Mutating a minibinder against an Acinetobacter LysM protein

The target is a LysM peptidoglycan-binding domain-containing protein from Acinetobacter.

Target sequence: TLSQAVHNRTAKSSPKAVVAGKNTEKYTVKAGESLNAIASRAGISVRELAEMNALKANANLQRGQNIVIPKTVVEYKVKRGDTLIGLASKYGLETTLLAELNNLTPSTQLRIGDIIKVPNL

Starting binder, 69 residues: QDTFDFNSAKKKKQSLIRKLREARARIRRASKGGDEDEEEEAQEELQELVEELLRLIKKIKKAQAKAQQ

The predicted pose of the binder on its target:
Amino acid sequence: TLSQAVHNRTAKSSPKAVVAGKNTEKYTVKAGESLNAIASRAGISVRELAEMNALKANANLQRGQNIVIPKTVVEYKVKRGDTLIGLASKYGLETTLLAELNNLTPSTQLRIGDIIKVPNL
Amino acid sequence: QDTFDFNSAKKKKQSLIRKLREARARIRRASKGGDEDEEEEAQEELQELVEELLRLIKKIKKAQAKAQQ
Repeated sequence: TLSQAVHNRTAKSSPKAVVAGKNTEKYTVKAGESLNAIASRAGISVRELAEMNALKANANLQRGQNIVIPKTVVEYKVKRGDTLIGLASKYGLETTLLAELNNLTPSTQLRIGDIIKVPNL
Repeated sequence: QDTFDFNSAKKKKQSLIRKLREARARIRRASKGGDEDEEEEAQEELQELVEELLRLIKKIKKAQAKAQQ
């Protein structure tokens, strides 16, 4: 029994059985890769990755098999009042690092509607 | 009990930031020289470095939170 059901979160409306989340991407399994190794690299538990893909935590993966993993980076559309300093604080990054990730300087003024790269939280 | 090596992680973070800057310099040089294949390779490297760096930062933050419990 999965206790996560008590969170009452509404799943995204999707006809696909395995992909219900947002900010995920397709990953093609390489020869010899395990679910555990992929989960470790993605920063999540093997159980969580298995659940995302409707697999057992000890499932054997085949080379070329497609699974979903969380995106590391997502795009964020700048809104009124956003600054690099404020967004860096929101995402737990140093301002200089957020600027570096976007090929910007820490003093760059963001414009409403700009698309910047941020960590997927 | 797992023990996270913050010193090693800090060194890796600095190394990744340096590599990211080098990849961007590669992109600029390839773009000026009109070498589309080299530019594409460097863009792919940059994307991989960004993802690796953000994963490392996530691990560091997770370890920091655990150490403060």

All structures here come from computer models, and all binding effects are predictions rather than measurements.

Problem: Any predicted benefit from mutating the binder's Leu54 to Ile?

Solution: No benefit, no harm. In the second helix, Ile keeps Leu's packing against the target's Thr72, Leu101 and Pro119 and adds Val73. Either hydrophobic shape seems to fit. The starting design remains the incumbent, the best so far.

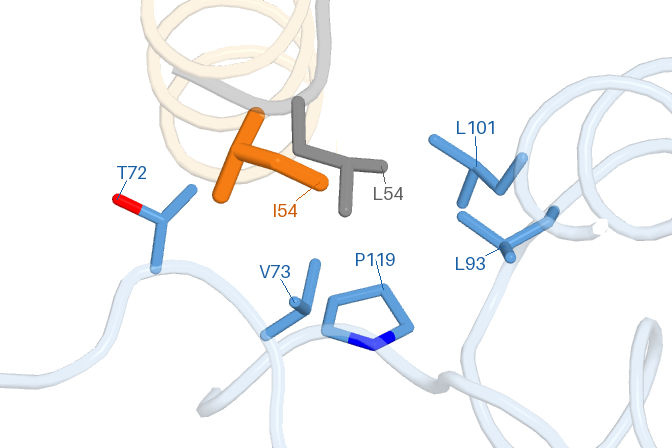
Leu54 to Ile near the target's Thr72, Leu101 and Pro119, with the old side chain gray, the new one orange and target residues blue. These views use one predicted model apiece and draw its polar contacts as dashes; only those that persist from model to model count as bonds in the text.

Problem: After Lys13 to Leu, Arg24 to Leu and Lys61 to Glu, does predicted binding go down?

Solution: Yes, it goes down, and the candidate has no reliable placement. In the incumbent's first helix, Lys13 and Arg24 form salt bridges with the target's Glu94 and Glu100, which leucines cannot do. Lys61, in the second, touches the target's Gly92. Lost charge pairing is a plausible cause, but no mutation is isolated.

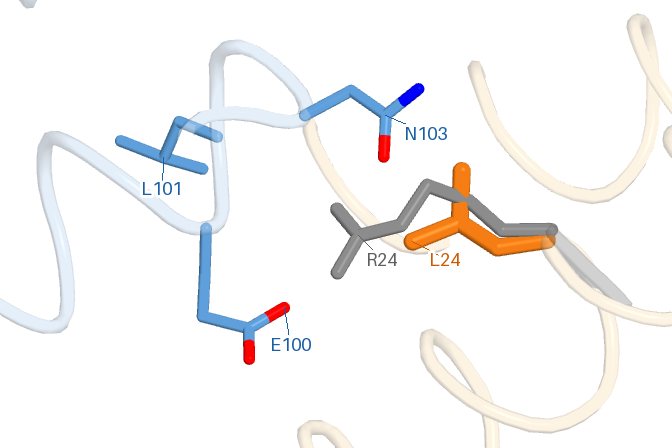
Arg24 to Leu, overlaid on the earlier pose, near the target's Glu100 and Asn103.

Problem: Before I order Arg55 to Trp with Lys58 to Asn, is the pair expected to hurt binding?

Solution: Yes, predicted binding suffers, and the pose becomes uncertain. The binder's Arg55 hydrogen-bonds to the backbone of the target's Arg41, while Lys58 only grazes the target's Gly43. Rigid Trp and short Asn may lack the flexible reach these sites need. Both are dropped.

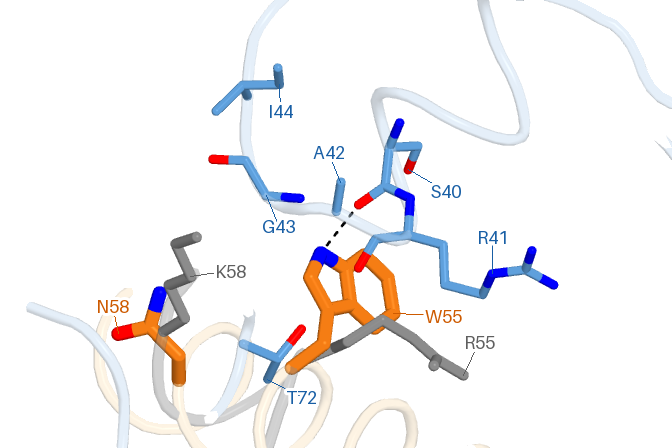
Arg55 to Trp and Lys58 to Asn beside the target's Arg41 and Gly43.

Problem: Do Arg21 to Pro, Glu51 to Pro and Lys58 to Arg together improve or spoil modelled binding?

Solution: They spoil it in the model, leaving no dependable pose. The binder's Arg21 had paired with the target's Glu100, and Glu51 had rested on the target's Thr72. Proline cannot donate a backbone hydrogen bond, so one in each helix probably distorts both, masking whatever Arg58 does. The incumbent stays.

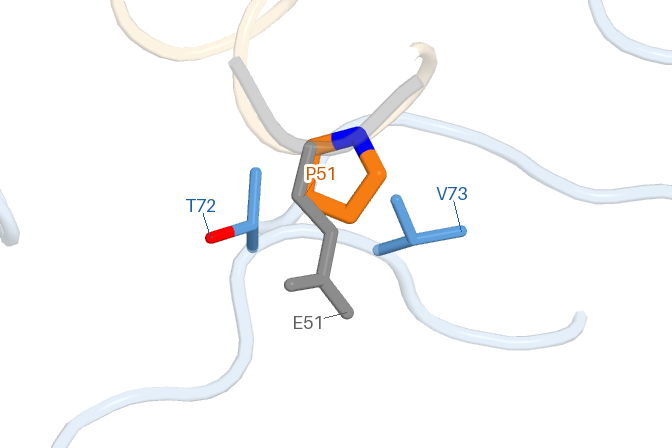
Glu51 to Pro, overlaid on the earlier pose, beside the target's Thr72 and Val73.

Problem: What consequence does Lys62 to Arg have for binding?

Solution: Predicted binding becomes stronger. Lys62, late in the second helix, had no lasting partner. Arg lies against the target's Ile44 and forms a salt bridge with its Glu48, probably helped by a broader charged tip. Elsewhere, the binder's Lys13 and Lys61 lose their contacts, and its Glu51 no longer sits near the target's like-charged Glu25. This candidate becomes the incumbent.

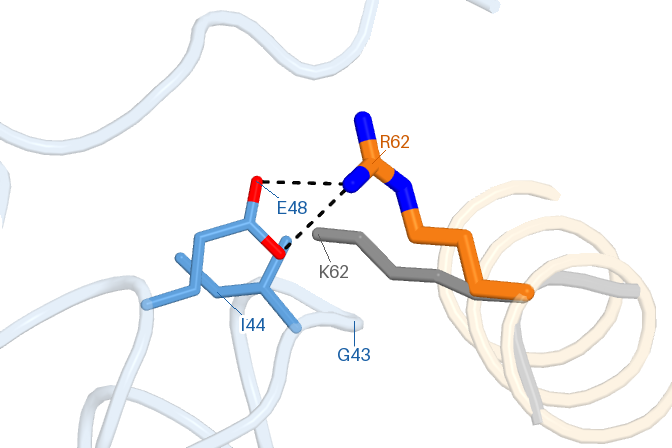
Lys62 to Arg near the target's Ile44 and Glu48, with the old binder overlaid on the new pose.

Problem: Any binding benefit from Arg55 to Asp?

Solution: None. It is a large predicted liability, with no trustworthy pose. In the incumbent, Arg55 hydrogen-bonds to the target's Arg41 backbone and Thr72, and leans on Ala42 and Thr72. Asp is short, negative and unable to donate those bonds, which likely explains the loss. Arg stays.

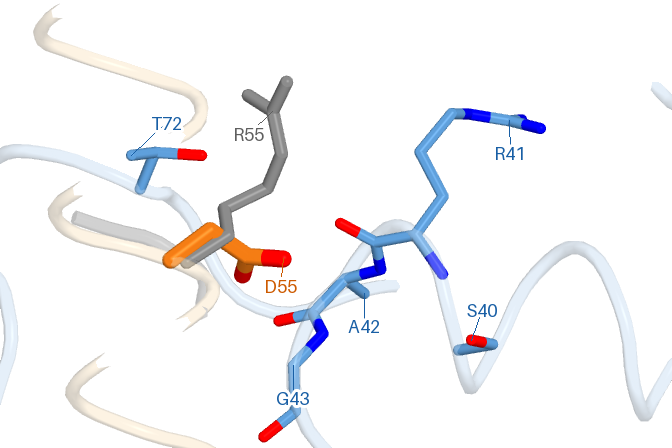
Arg55 to Asp, overlaid on the earlier pose, near the target's Arg41, Ala42 and Thr72.

Problem: After Arg24 to Thr, does binding go down?

Solution: Yes, predicted binding falls sharply, and the model cannot place the binder confidently. Arg24 lies along the target's Glu100 and pairs with its charge. Thr has neither the length nor the charge, suggesting that this salt bridge anchors the first helix. The mutation is discarded.

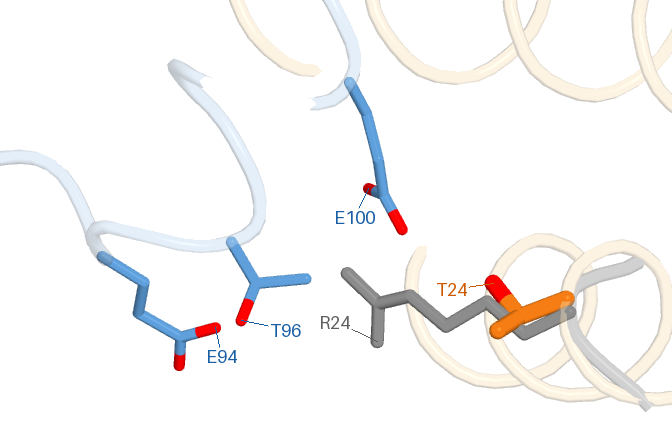
Arg24 to Thr, overlaid on the earlier pose, near the target's Thr96 and Glu100.

Problem: Before I order Val50 to Thr, does it hurt binding?

Solution: Yes, modelled binding suffers. Val50 nestles against the target's Leu97 and Leu101, whereas Thr holds no steady contact. The binder's Leu54 also loses the target's Leu101, and Arg62 loses the target's Ile44. Since Thr matches Val in size, the likely trouble is a hydroxyl facing a hydrophobic patch. Val stays.

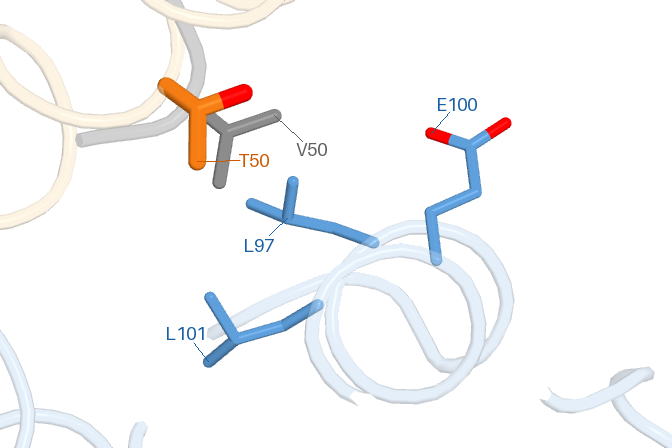
Val50 to Thr beside the target's Leu97 and Leu101.

Problem: Do Glu51 to Arg, Leu54 to Gln and Arg55 to Met tend to improve or spoil binding?

Solution: They are predicted to spoil it badly, and no clear pose emerges. Glu51 only brushed the target, but Leu54 sat against the target's Thr72, Leu93 and Leu101, and Arg55 supplied hydrogen bonds. Polar Gln may suit that hydrophobic site poorly, and Met cannot replace those bonds. The blame cannot be divided, and all three are dropped.

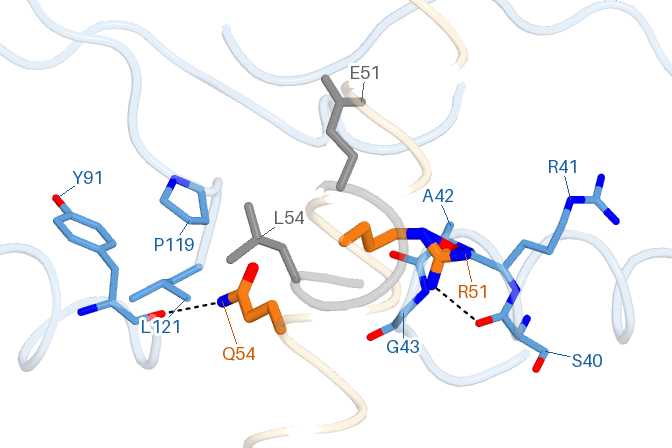
Leu54 to Gln and Glu51 to Arg, shown with the target's Ala42, Tyr91 and Pro119.

Problem: What consequence do Leu20 to Phe and Val50 to Ile have?

Solution: Binding is predicted to strengthen. Leu20 had no steady contact, while Phe reaches from the first helix to the target's Leu97 and Glu100. Ile50 keeps the target's Leu97 and Leu101 and adds Glu100. The larger side chains probably fill this surface better, though their shares are unknown. The binder's Arg21 gains a salt bridge with the target's Glu94, while Arg62 leaves the target's Ile44. Both mutations enter the incumbent.

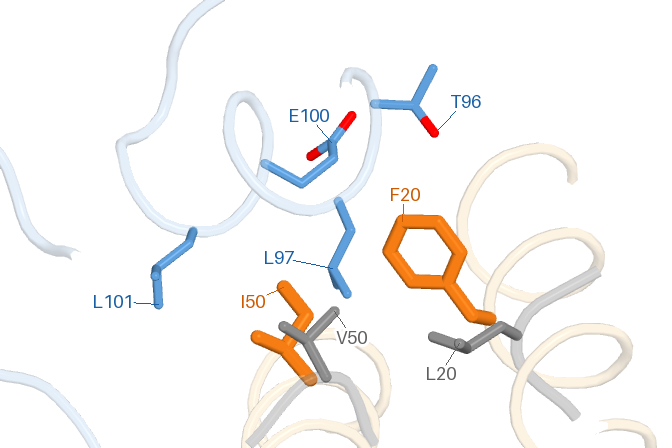
Val50 to Ile and Leu20 to Phe around the target's Leu97, Glu100 and Leu101.

Problem: Any binding benefit from Lys58 to Arg alone?

Solution: Yes, a predicted benefit. Lys58 hydrogen-bonded to the backbone of the target's Asn120 and touched Leu121. Arg keeps both, adds backbone bonds to the target's Ala42 and Lys71, and packs against Gly43 and Pro70. Its several donors seem to tie three target segments together, so the earlier loss with Arg58 probably came from the prolines. The binder's Arg62 also regains the target's Ile44. The mutation is kept.

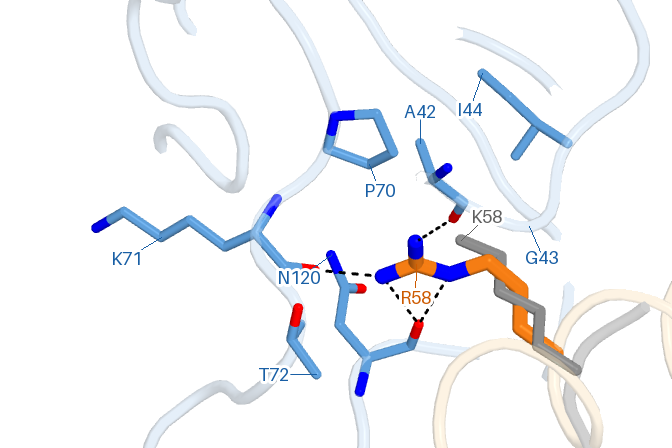
Lys58 to Arg among the target's Ala42, Lys71 and Asn120.

Problem: After Leu53 to Val, Leu54 to Ile and Arg62 to His, does binding go down?

Solution: No, predicted binding goes up instead. Val53 still meets the target's Leu97, and Ile54 keeps Thr72 and Pro119 but loses Leu93. His62 stays on the target's Ile44 and trades the Glu48 salt bridge for a hydrogen bond, while the binder's Arg58 now reaches Ile44 too. These shifts do not clearly explain the gain. All three mutations carry forward.

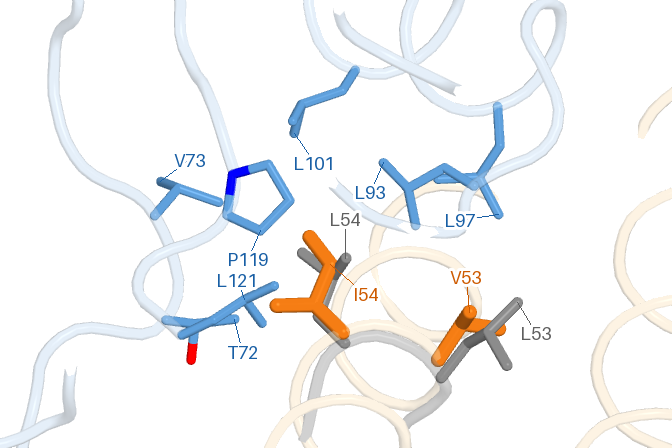
Leu54 to Ile and Leu53 to Val near the target's Thr72, Leu97 and Pro119.

Problem: Before I order Lys59 to Gly, does it hurt binding?

Solution: No, the prediction is essentially neutral. Lys59 rests on the target's Gly43 and shares a backbone hydrogen bond with it, while Gly makes only a glancing contact. That interaction seems to matter little. The incumbent keeps Lys.

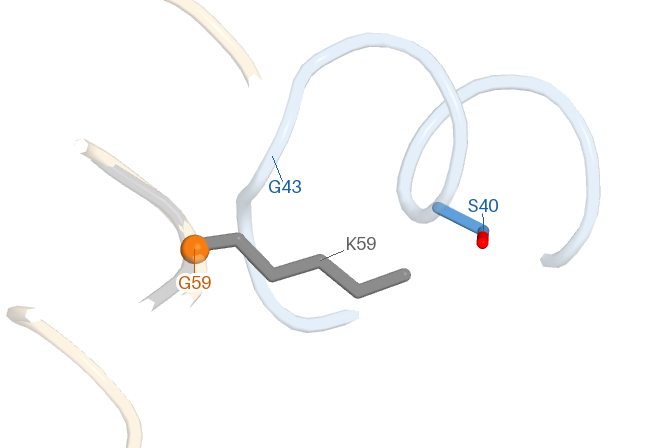
Lys59 to Gly beside the target's Ser40 and Gly43.

Problem: Do Ser31 to Lys, Glu51 to Leu and Lys61 to Val improve or spoil binding?

Solution: They improve it in the model. Position 31 makes no lasting contact either way, Val61 gives up a faint touch on the target's Leu121, and the binder's His62 leaves the target's Ile44. Leu51 lies on the target's Thr72, as Glu did. An uncharged side chain may pack more comfortably there, but the contacts do not settle the cause. This candidate becomes the incumbent.

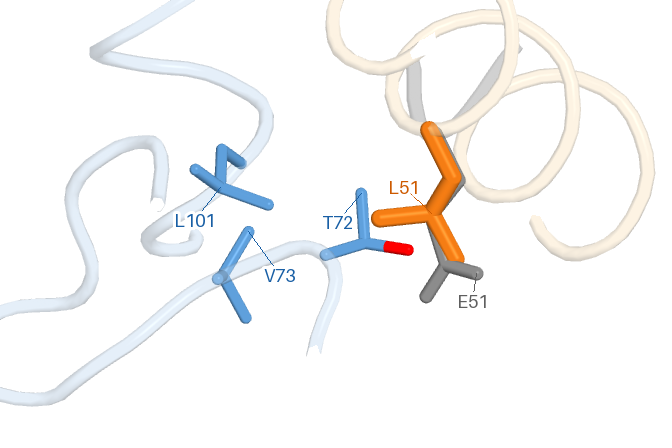
Glu51 to Leu near the target's Thr72, Val73 and Leu101.

Problem: What consequence does Arg58 to His have?

Solution: Predicted binding becomes weaker. His retains the bond to the target's Asn120 backbone and touches Gly43, Thr72 and Leu121, but loses the bonds to Ala42 and Lys71 and the packing on Ile44 and Pro70. It appears too short, with too few donors, to span the site. Arg stays.

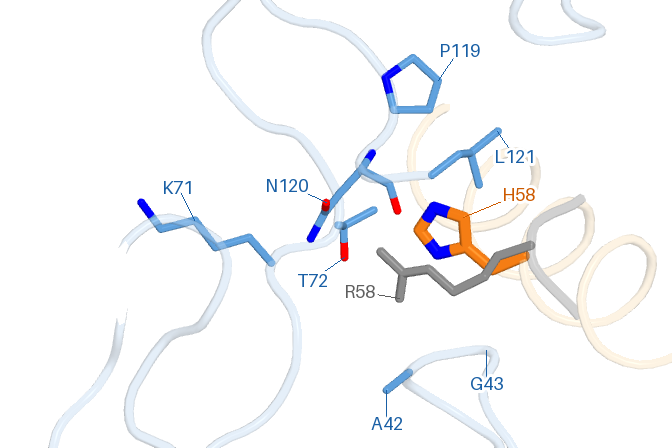
Arg58 to His among the target's Ala42, Lys71 and Asn120.

Problem: Any binding benefit from Ile54 to Gln?

Solution: None. The predicted loss is large, and the pose is no longer reliable. Ile54 fits against the target's Thr72 and Pro119, where Gln would likely bury an amide without good partners. Leu and Ile both serve here, so hydrophobicity seems to matter more than exact shape. Ile stays.

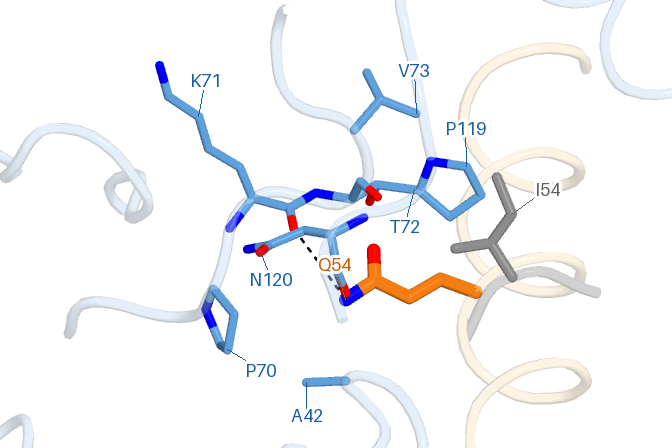
Ile54 to Gln beside the target's Thr72 and Pro119.

The best design overall is the incumbent reached with Ser31 to Lys, Glu51 to Leu and Lys61 to Val. It is predicted to bind far better than the start, with a confidently modelled interface.

Final binder: QDTFDFNSAKKKKQSLIRKFREARARIRRAKKGGDEDEEEEAQEELQELILEVIRLIRKIVHAQAKAQQ

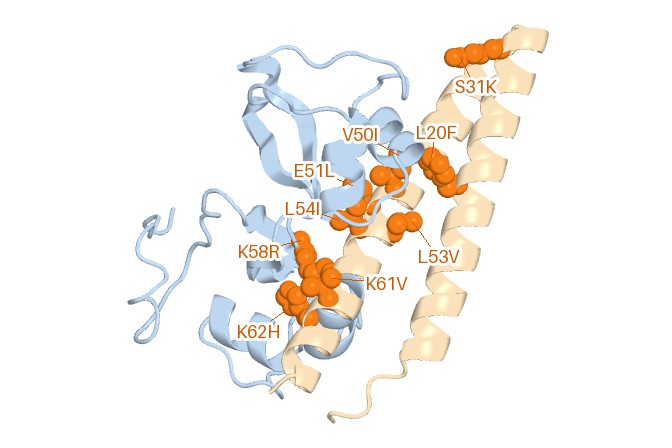
The whole final complex, with the target pale blue, the binder pale orange and side chains that differ from the start as orange spheres.

The predictions favor a hydrophobic center. The binder's Phe20, Ile50 and Val53 gather around the target's Leu97, with Ile50 also on Leu101. Leu or Ile at binder position 54 covers the target's Thr72 and Pro119, and the binder's Ile57 meets the target's Leu93 and Leu121.

Around that center they favor long, positive side chains. The binder's Arg24 pairs with the target's Glu100, and Arg21 with Glu94. The binder's Arg55 hydrogen-bonds to the target's Thr72, and Arg58 bridges the target's backbone at Ala42, Lys71 and Asn120. Binder position 59 looks tolerant.

They disfavor polar residues at binder positions 50 and 54, shorter replacements for the arginines at 24, 55 and 58, and probably prolines within the helices.